Tuning a minibinder against the DjlA N-terminal domain

The starting design was a 67-residue minibinder aimed at a co-chaperone DjlA N-terminal domain-containing protein from unclassified Deltaproteobacteria, possibly just one domain of it. All structures here were computed, and each change in binding is a prediction drawn from the variant's modelled interface, with nothing measured.

Target: MTDTEKLIYLSNLVIVARCDGETATSEVEVVTRACAEIGASNWTLQQALNQFGDPLPSLRALVRFSDRVRNLEDMIAICIADSELSPQEKKVIAKVAIDIGLSQDQTNQIISQVLAQR

Starting binder: SRERREALIKYLKEIEEETGVDLTPYADELLKAMNPDRSLMYQKGIIYDAVLEGKSLEEIIEILKNQ

The two are predicted to dock like this:
């Protein structure tokens, strides 16, 4: 991933974390772990976290399929960090999965795997 | 597990349908290179991206080992 894509990656996660108005320490922890895993700088993390939230920007697609899948997995991890998936969160997850070309069964498998790992 | 192997074979067949590259004979070798703590879909994505980039089997295995 380029530095621009790393910012897009983390920005997508922050948008999901803020989409239902809840912000929790566990959600910030997921974003921080993702920052380290993709090799993003602390500066990039601060840029993503300091986004002005009203209206929230639209989610942006990453270039590689593997990066799109990993970003979706992290979005799910954020949604389940402190609660169960809300109907609003389910809609966001479903739309992202469709946009990257996943079937419903593939999406359900990813959700189950993330739940098993928490 | 056996379920992971069956799921990988399904994904390798999907990659073949789309790209013409048949990796199903190498499923066990690919599984050995994988990180069991990463999702199979993510690792299918690594294989798919590498096939599109023209990587050899050895290159794909090395990418999986170094993830």
């Amino acid at each position: 991933m380029t530095d621009t894509e790393k910012l897009i990656y983390l920005s997508n996660l922050v948008i999901v974390a803020r989409c239902d108005g809840e912000t929790a320490t566990s959600e910030v922890e997921v974003v921080t772990r993702a920052c380290a895993e993709i090799g993003a700088s602390n500066w990039t993390l601060q840029q993503a976290l300091n986004q002005f939230g009203d209206p929230l920007p639209s989610l942006r697609a990453l270039v590689r399929f593997s990066d799109r899948v990993r970003n979706l997995e992290d979005m799910i991890a954020i949604c389940i960090a402190d609660s169960e998936l809300s109907p609003q969160e389910k809609k966001v997850i479903a739309k992202v999965a469709i946009d990257i070309g996943l079937s419903q069964d593939q999406t359900n498998q990813i959700i189950s795997q993330v739940l098993a790992q928490r | 597990s056996r379920e992971r192997r069956e799921a990988l074979i399904k994904y390798l067949k999907e990659i073949e349908e789309e790209t013409g590259v048949d990796l199903t004979p190498y499923a066990d070798e690919l599984l050995k290179a994988m990180n069991p703590d990463r999702s199979l879909m993510y690792q299918k994505g690594i294989i798919y991206d590498a096939v599109l980039e023209g990587k050899s089997l050895e290159e794909i295995i090395e990418i999986l080992k170094n993830q």

The binder sat on a mostly helical patch of the target, using its third helix and the loop leading into it. Binder M41 rested against target F65, V69, L102, Q106 and I110, binder Y42 against S66 and R70, and binder Y48 against F65. Binder D49 and E53 both formed salt bridges with target R64, and binder S39 hydrogen-bonded to target E73. Each trial was built on, and compared with, the best design so far.

Trial 1. The first mutation was I46L in helix 3, where the isoleucine only grazed target S66. Predicted affinity rose sharply, and L46 was carried forward. The leucine packed against S66, and binder R38 picked up a salt bridge with target E37. Leucine branches one carbon farther from the backbone than isoleucine and is more at home in a helix, so it probably reached the target more comfortably.

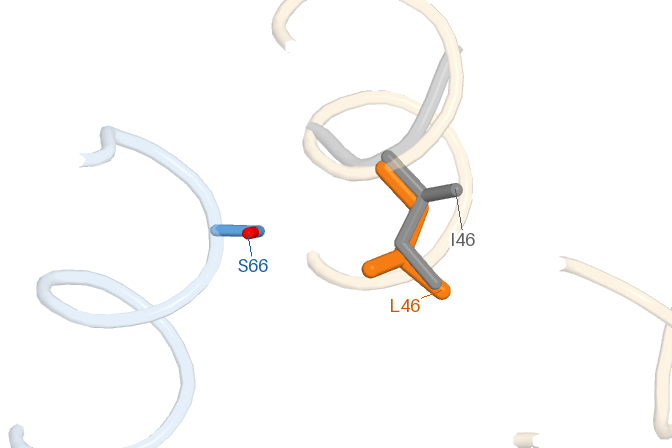
Binder mutation I46L beside target S66, with the old side chain in gray, the new one in orange and target residues in blue. The close-ups each come from a single predicted structure, whose polar contacts are dashed; the discussion ignores those that don't recur across predictions.

Trial 2. L46F put an aromatic ring in place of the leucine lying against target S66. The result was a large predicted loss. The model could not place this variant reliably, so there were no new contacts to read. A rigid phenyl ring may be too bulky for the space beside S66.

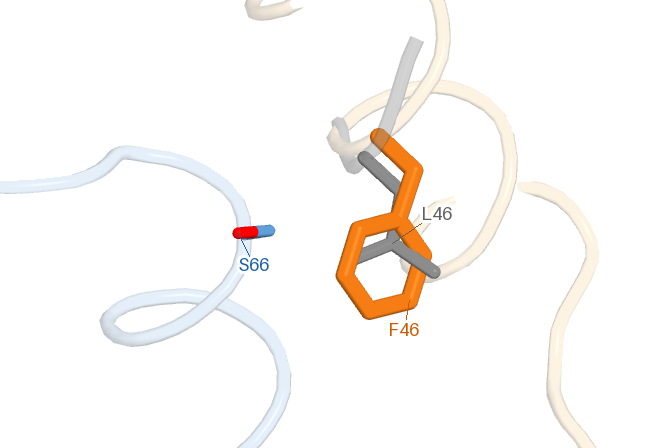
L46F on the binder, next to target S66.

Trial 3. E53Q swapped the helix 3 glutamate, which was salt-bridged to target R64, for its amide. Predicted binding was greatly reduced, and no dependable binding mode emerged. Glutamine is nearly the same size and shape as glutamate, which points to the missing negative charge as the cause.

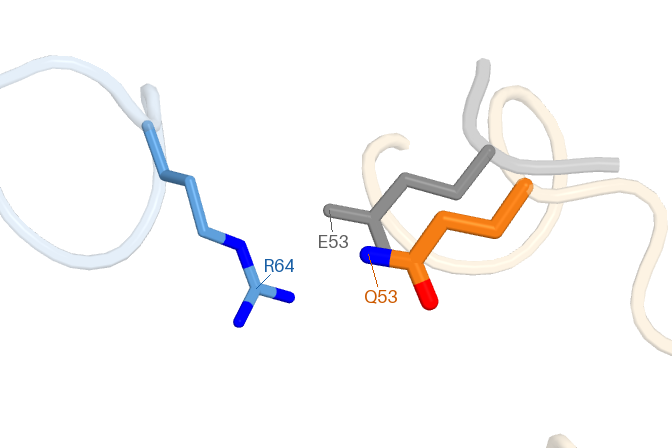
Binder position 53 in E53Q, with target R64.

Trial 4. S39T, M41H, Y42F and D49E were made together. On the target, S39 had hydrogen-bonded to E73, M41 had covered the patch around F65 and V69, and Y42 had leaned on S66 and R70. D49 had paired with R64, packed against R64 and F65, and hydrogen-bonded to the S66 side chain and the backbone of F65 and S66. Predicted affinity fell steeply. T39, F42 and E49 preserved most of those contacts, and binder R38 even gained salt bridges with target E73 and D74. However, H41 touched only Q106, Q109 and I110, and binder positions 41, 48 and 49 all stopped packing against F65. Losing that hydrophobic cover is a plausible explanation, though no single mutation can be blamed.

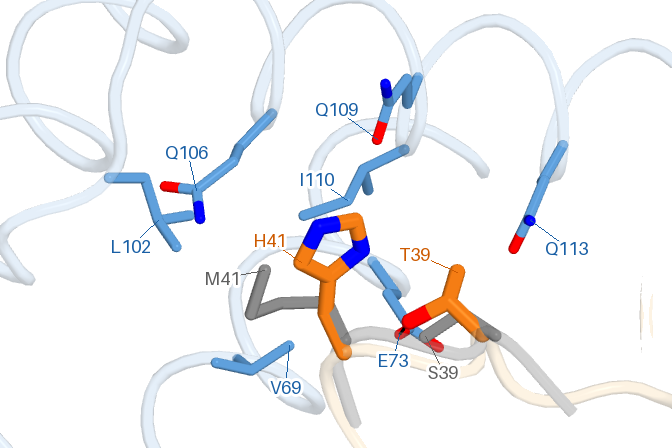
M41H and S39T, shown with target V69, E73, L102, Q106, Q109, I110 and Q113.

Trial 5. A50F enlarged a helix 3 alanine that had no consistent contact with the target. This brought a large predicted loss. F50 packed against target R64, while binder D49 lost its salt bridge to that arginine. The ring seems to have bought its new contact by disturbing a more useful charge pair.

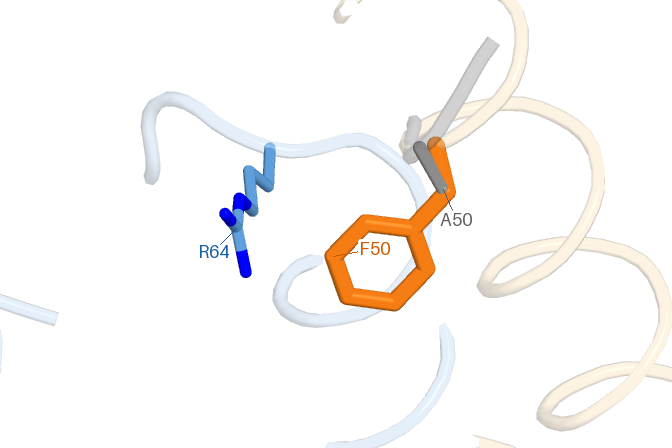
Binder mutation A50F alongside target R64.

Trial 6. R38E reversed a charge in the binder's loop. R38 had a salt bridge with target E37 and a backbone hydrogen bond to Q113, and it sat near the similarly positive R70. Predicted binding was reduced. E38 made only glancing contact with Q113. Any relief from repulsion by R70 was apparently outweighed by the lost contacts, and the target's nearby acidic residues may not welcome another carboxylate.

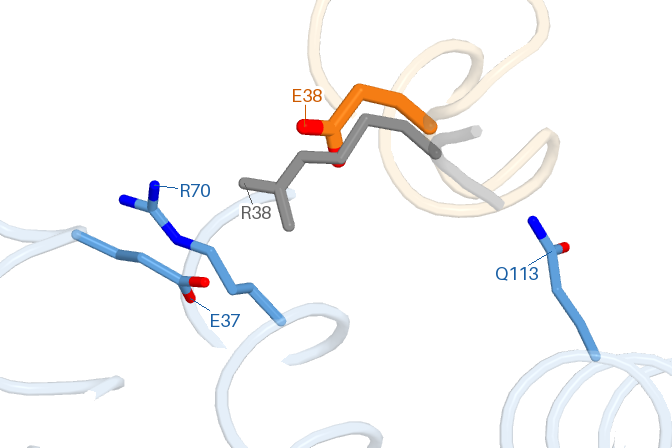
R38E among target E37, R70 and Q113.

Trial 7. This trial combined D37Y, Y42K, Y48W and A50E. Binder D37 had a backbone hydrogen bond with target Q117, Y42 lay on S66 and R70, Y48 lay on F65, and A50 made no lasting contact. Predicted affinity dropped a long way, and the binder's placement became uncertain. A lysine facing R70 and a larger ring at F65 could both have hurt, but their effects cannot be separated from the other two changes.

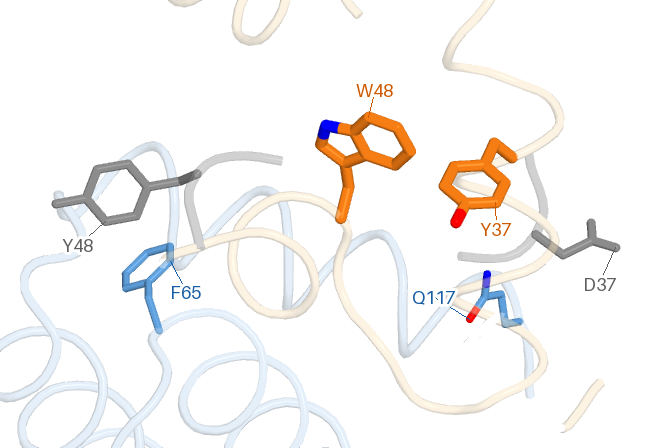
D37Y and Y48W with target F65 and Q117, the variant overlaid on the earlier design's pose.

Trial 8. Y42D replaced the tyrosine resting on target S66 and R70 with a short acid. The predicted loss was large, with no trustworthy complex to inspect. An aspartate might seem a natural partner for R70, but it gives up the broad face that a ring can lay along an arginine side chain. It may also have been repelled by nearby target E73.

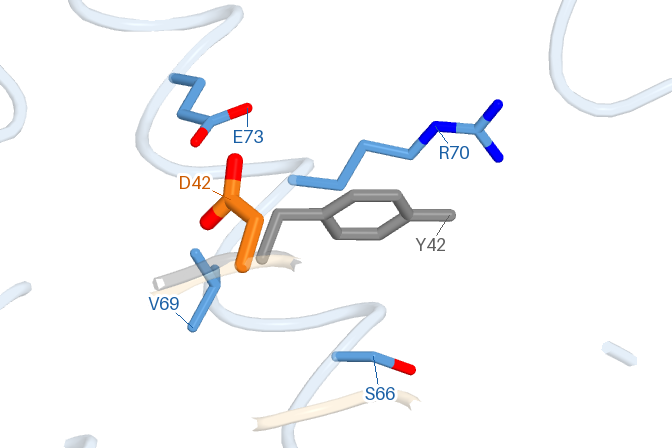
Y42D superimposed on the earlier design's pose, with target S66, V69, R70 and E73.

Trial 9. E53S shortened and neutralized the glutamate paired with target R64. Predicted binding was much reduced, and the model did not settle on a clear arrangement. Serine and glutamine can both form hydrogen bonds, yet neither stood in for glutamate, which strengthened the case that this position needed its charge.

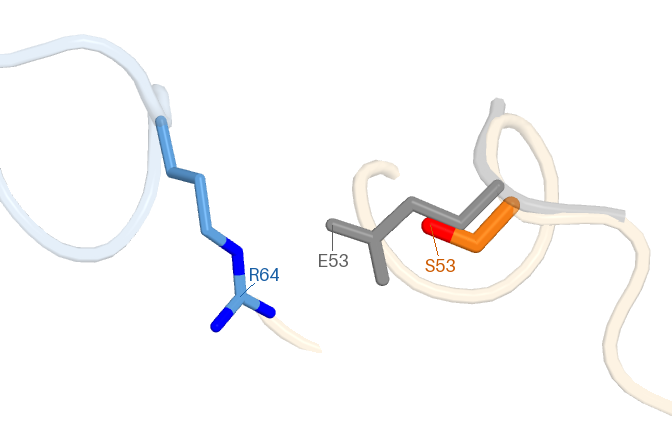
The binder's E53S mutation near target R64.

Trial 10. S39A removed the hydroxyl that hydrogen-bonded to target E73. Predicted affinity fell heavily. A39 merely brushed E73 and Q113. The two side chains differ by one oxygen, so that hydrogen bond was probably an important anchor for the loop.

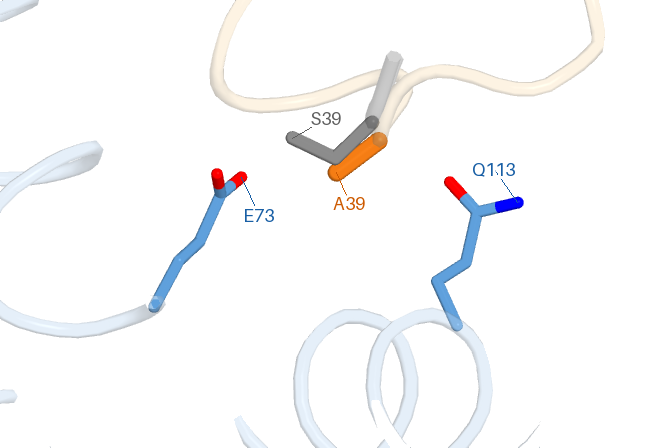
S39A with target E73 and Q113.

Trial 11. G45I, L46I, D49I and A50M changed the target-facing side of helix 3. G45 had lightly touched target F65 and S66, L46 had packed on S66, D49 had held its polar network with R64, F65 and S66, and A50 had no regular partner. A large predicted loss followed, and the variant could not be positioned with confidence. The set undid the gain from trial 1, removed the D49 carboxylate and added bulk where a glycine had sat close to the target. Any of these could have contributed.

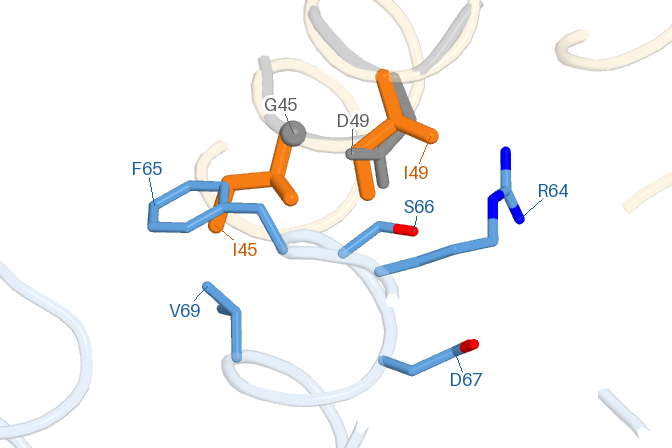
D49I and G45I in the earlier design's pose, with target R64, F65, S66, D67 and V69.

Trial 12. L46N exchanged the leucine against target S66 for a polar residue of similar shape. Predicted binding was strongly reduced, and no reliable geometry was found. Asparagine could in principle hydrogen-bond to serine, but it offers less nonpolar surface and is poorer at forming helices. Together with the isoleucine and phenylalanine results, this suggested that both the shape and the hydrophobicity of leucine mattered.

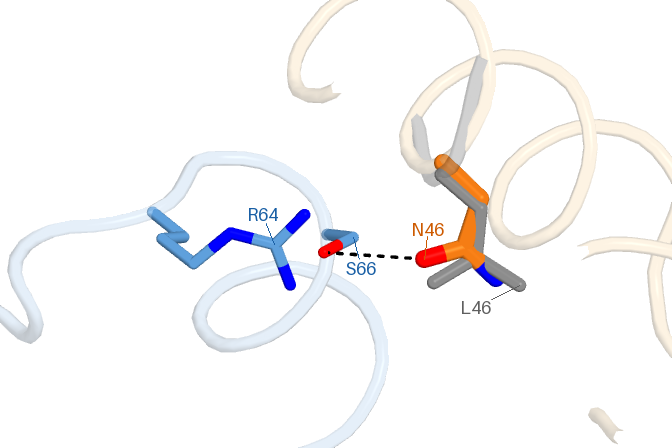
L46N close to target R64 and S66.

Trial 13. Y11F, K44M, Y48L and S56T went in as a set. Y11, in helix 1, just reached target F65, Y48 packed against F65, and neither K44 nor S56 had a persistent target contact. Predicted binding was improved, and all four were carried forward with L46. L48 still packed on F65, F11 lightly touched F65 and Q106, and M44 and T56 stayed clear of the target. Such small contact changes do not explain the gain. Less polar surroundings for F65 or better packing within the binder are possibilities, but no mutation was tested alone.

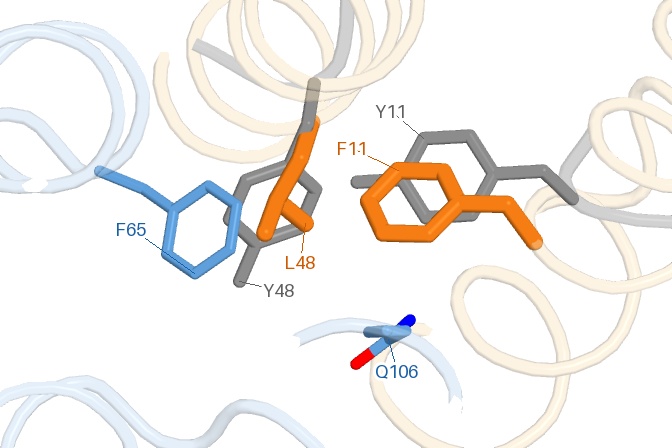
Y48L and Y11F around target F65 and Q106.

Trial 14. The next mutations were F11Q, R38K, L40M and D49E. Binder F11 skimmed target F65 and Q106, R38 lay near R70, L40 skimmed Q109 and Q113, and D49 was bonded to R64, F65 and S66. Predicted affinity fell sharply, leaving no credible model of the complex. D49E had also been part of trial 4, so its extra methylene may fit poorly, but in both cases other changes came with it.

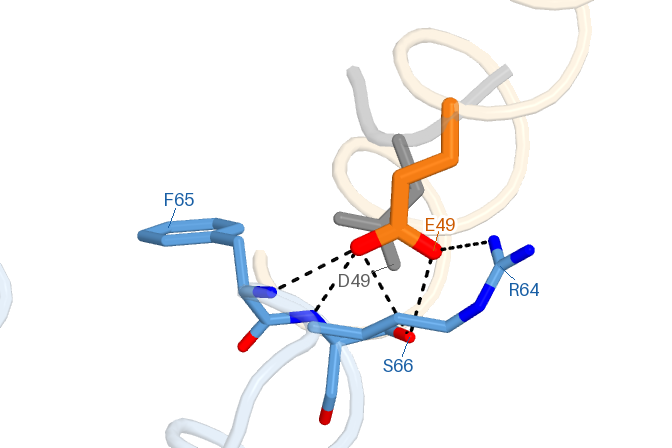
Binder mutation D49E facing target R64, F65 and S66.

Trial 15. S39D, M41P, Y42H and L48F altered four contact residues. On the target, S39 was bonded to E73, M41 packed on F65, V69, Q106 and I110, Y42 on S66 and R70, and L48 on F65. The set gave a large predicted loss and an unresolved binding mode. An aspartate could repel E73, and proline cannot match methionine's reach, although neither explanation was isolated.

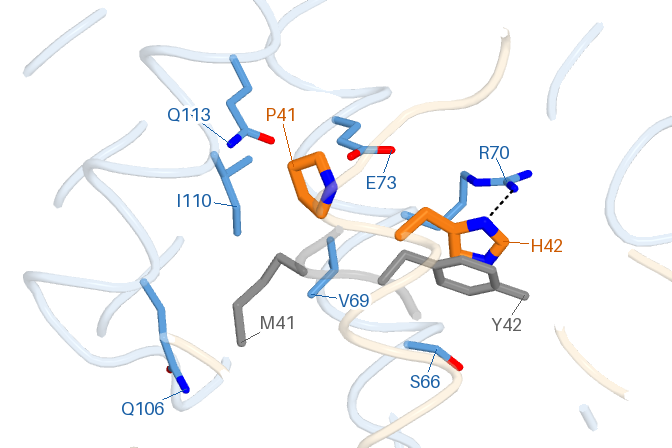
M41P and Y42H with target S66, V69, R70, E73, Q106, I110 and Q113.

Trial 16. E53Q was tried again, now on the design from trial 13, where E53 still formed its salt bridge with target R64. Predicted binding was reduced, though less severely than in trial 3. This time the binder could be placed, and Q53 made only marginal contact with R64. The newer design may have tolerated the change better, but it still favored the charge.

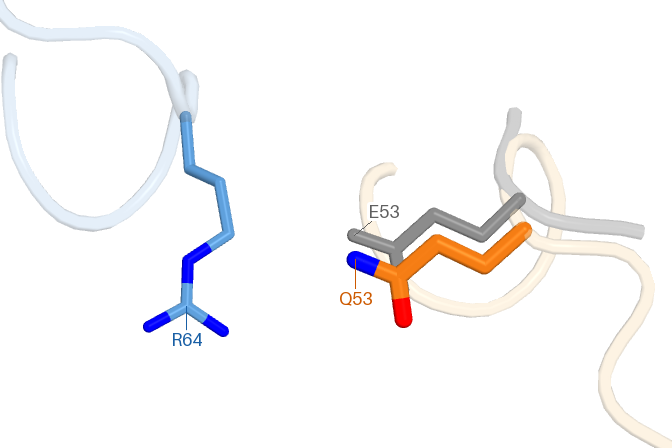
E53Q and neighboring target R64.

Trial 17. S39Q lengthened the loop residue that hydrogen-bonded to target E73. The predicted loss was large. Q39 packed against E73 and Q113, but its hydrogen bond went to Q117 instead. As with alanine, the bond to E73 was gone, and the added contacts apparently did not make up for it.

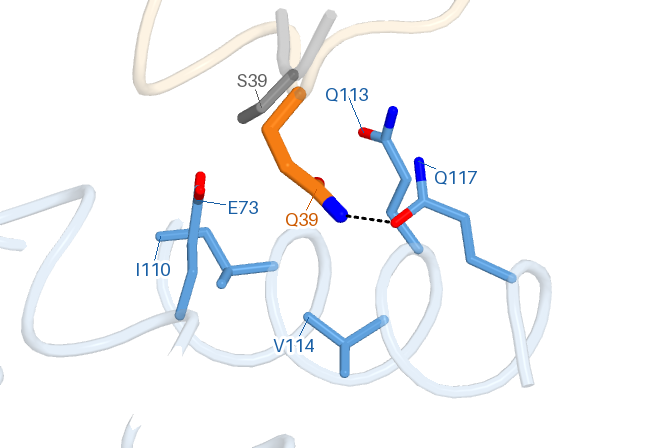
S39Q amid target E73, I110, Q113, V114 and Q117.

The best design overall came from trial 13 and carried Y11F, K44M, I46L, Y48L and S56T. Its predicted affinity was far above that of the start, and its interface was modelled with confidence.

Final binder: SRERREALIKFLKEIEEETGVDLTPYADELLKAMNPDRSLMYQMGLILDAVLEGKTLEEIIEILKNQ

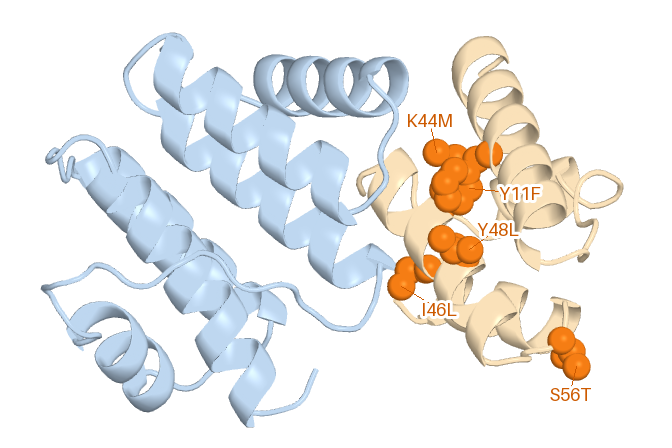
The final complex, with the target in pale blue, the binder in pale orange and side chains that differ from the start as orange spheres.

For this target, the predictions favored a hydrophobic center with polar anchors on either side. At one end, target R64 was paired with acids at binder positions 49 and 53, with D49 also hydrogen-bonding to S66 and the F65 and S66 backbone. At the other, a small hydroxyl at position 39 reached target E73. Between them, the favored residues were leucine at 46 against S66, tyrosine at 42 across S66 and R70, methionine at 41 over F65, V69 and I110, and leucine at 48 on F65. The evidence was most direct for positions 39, 42, 46 and 53, since 41, 48 and 49 were only changed in groups. The predictions argued against neutralizing E53, placing acids at 38 or 42, putting phenylalanine at 46 or 50, making 46 polar, or trading the bond between binder S39 and target E73 for extra packing.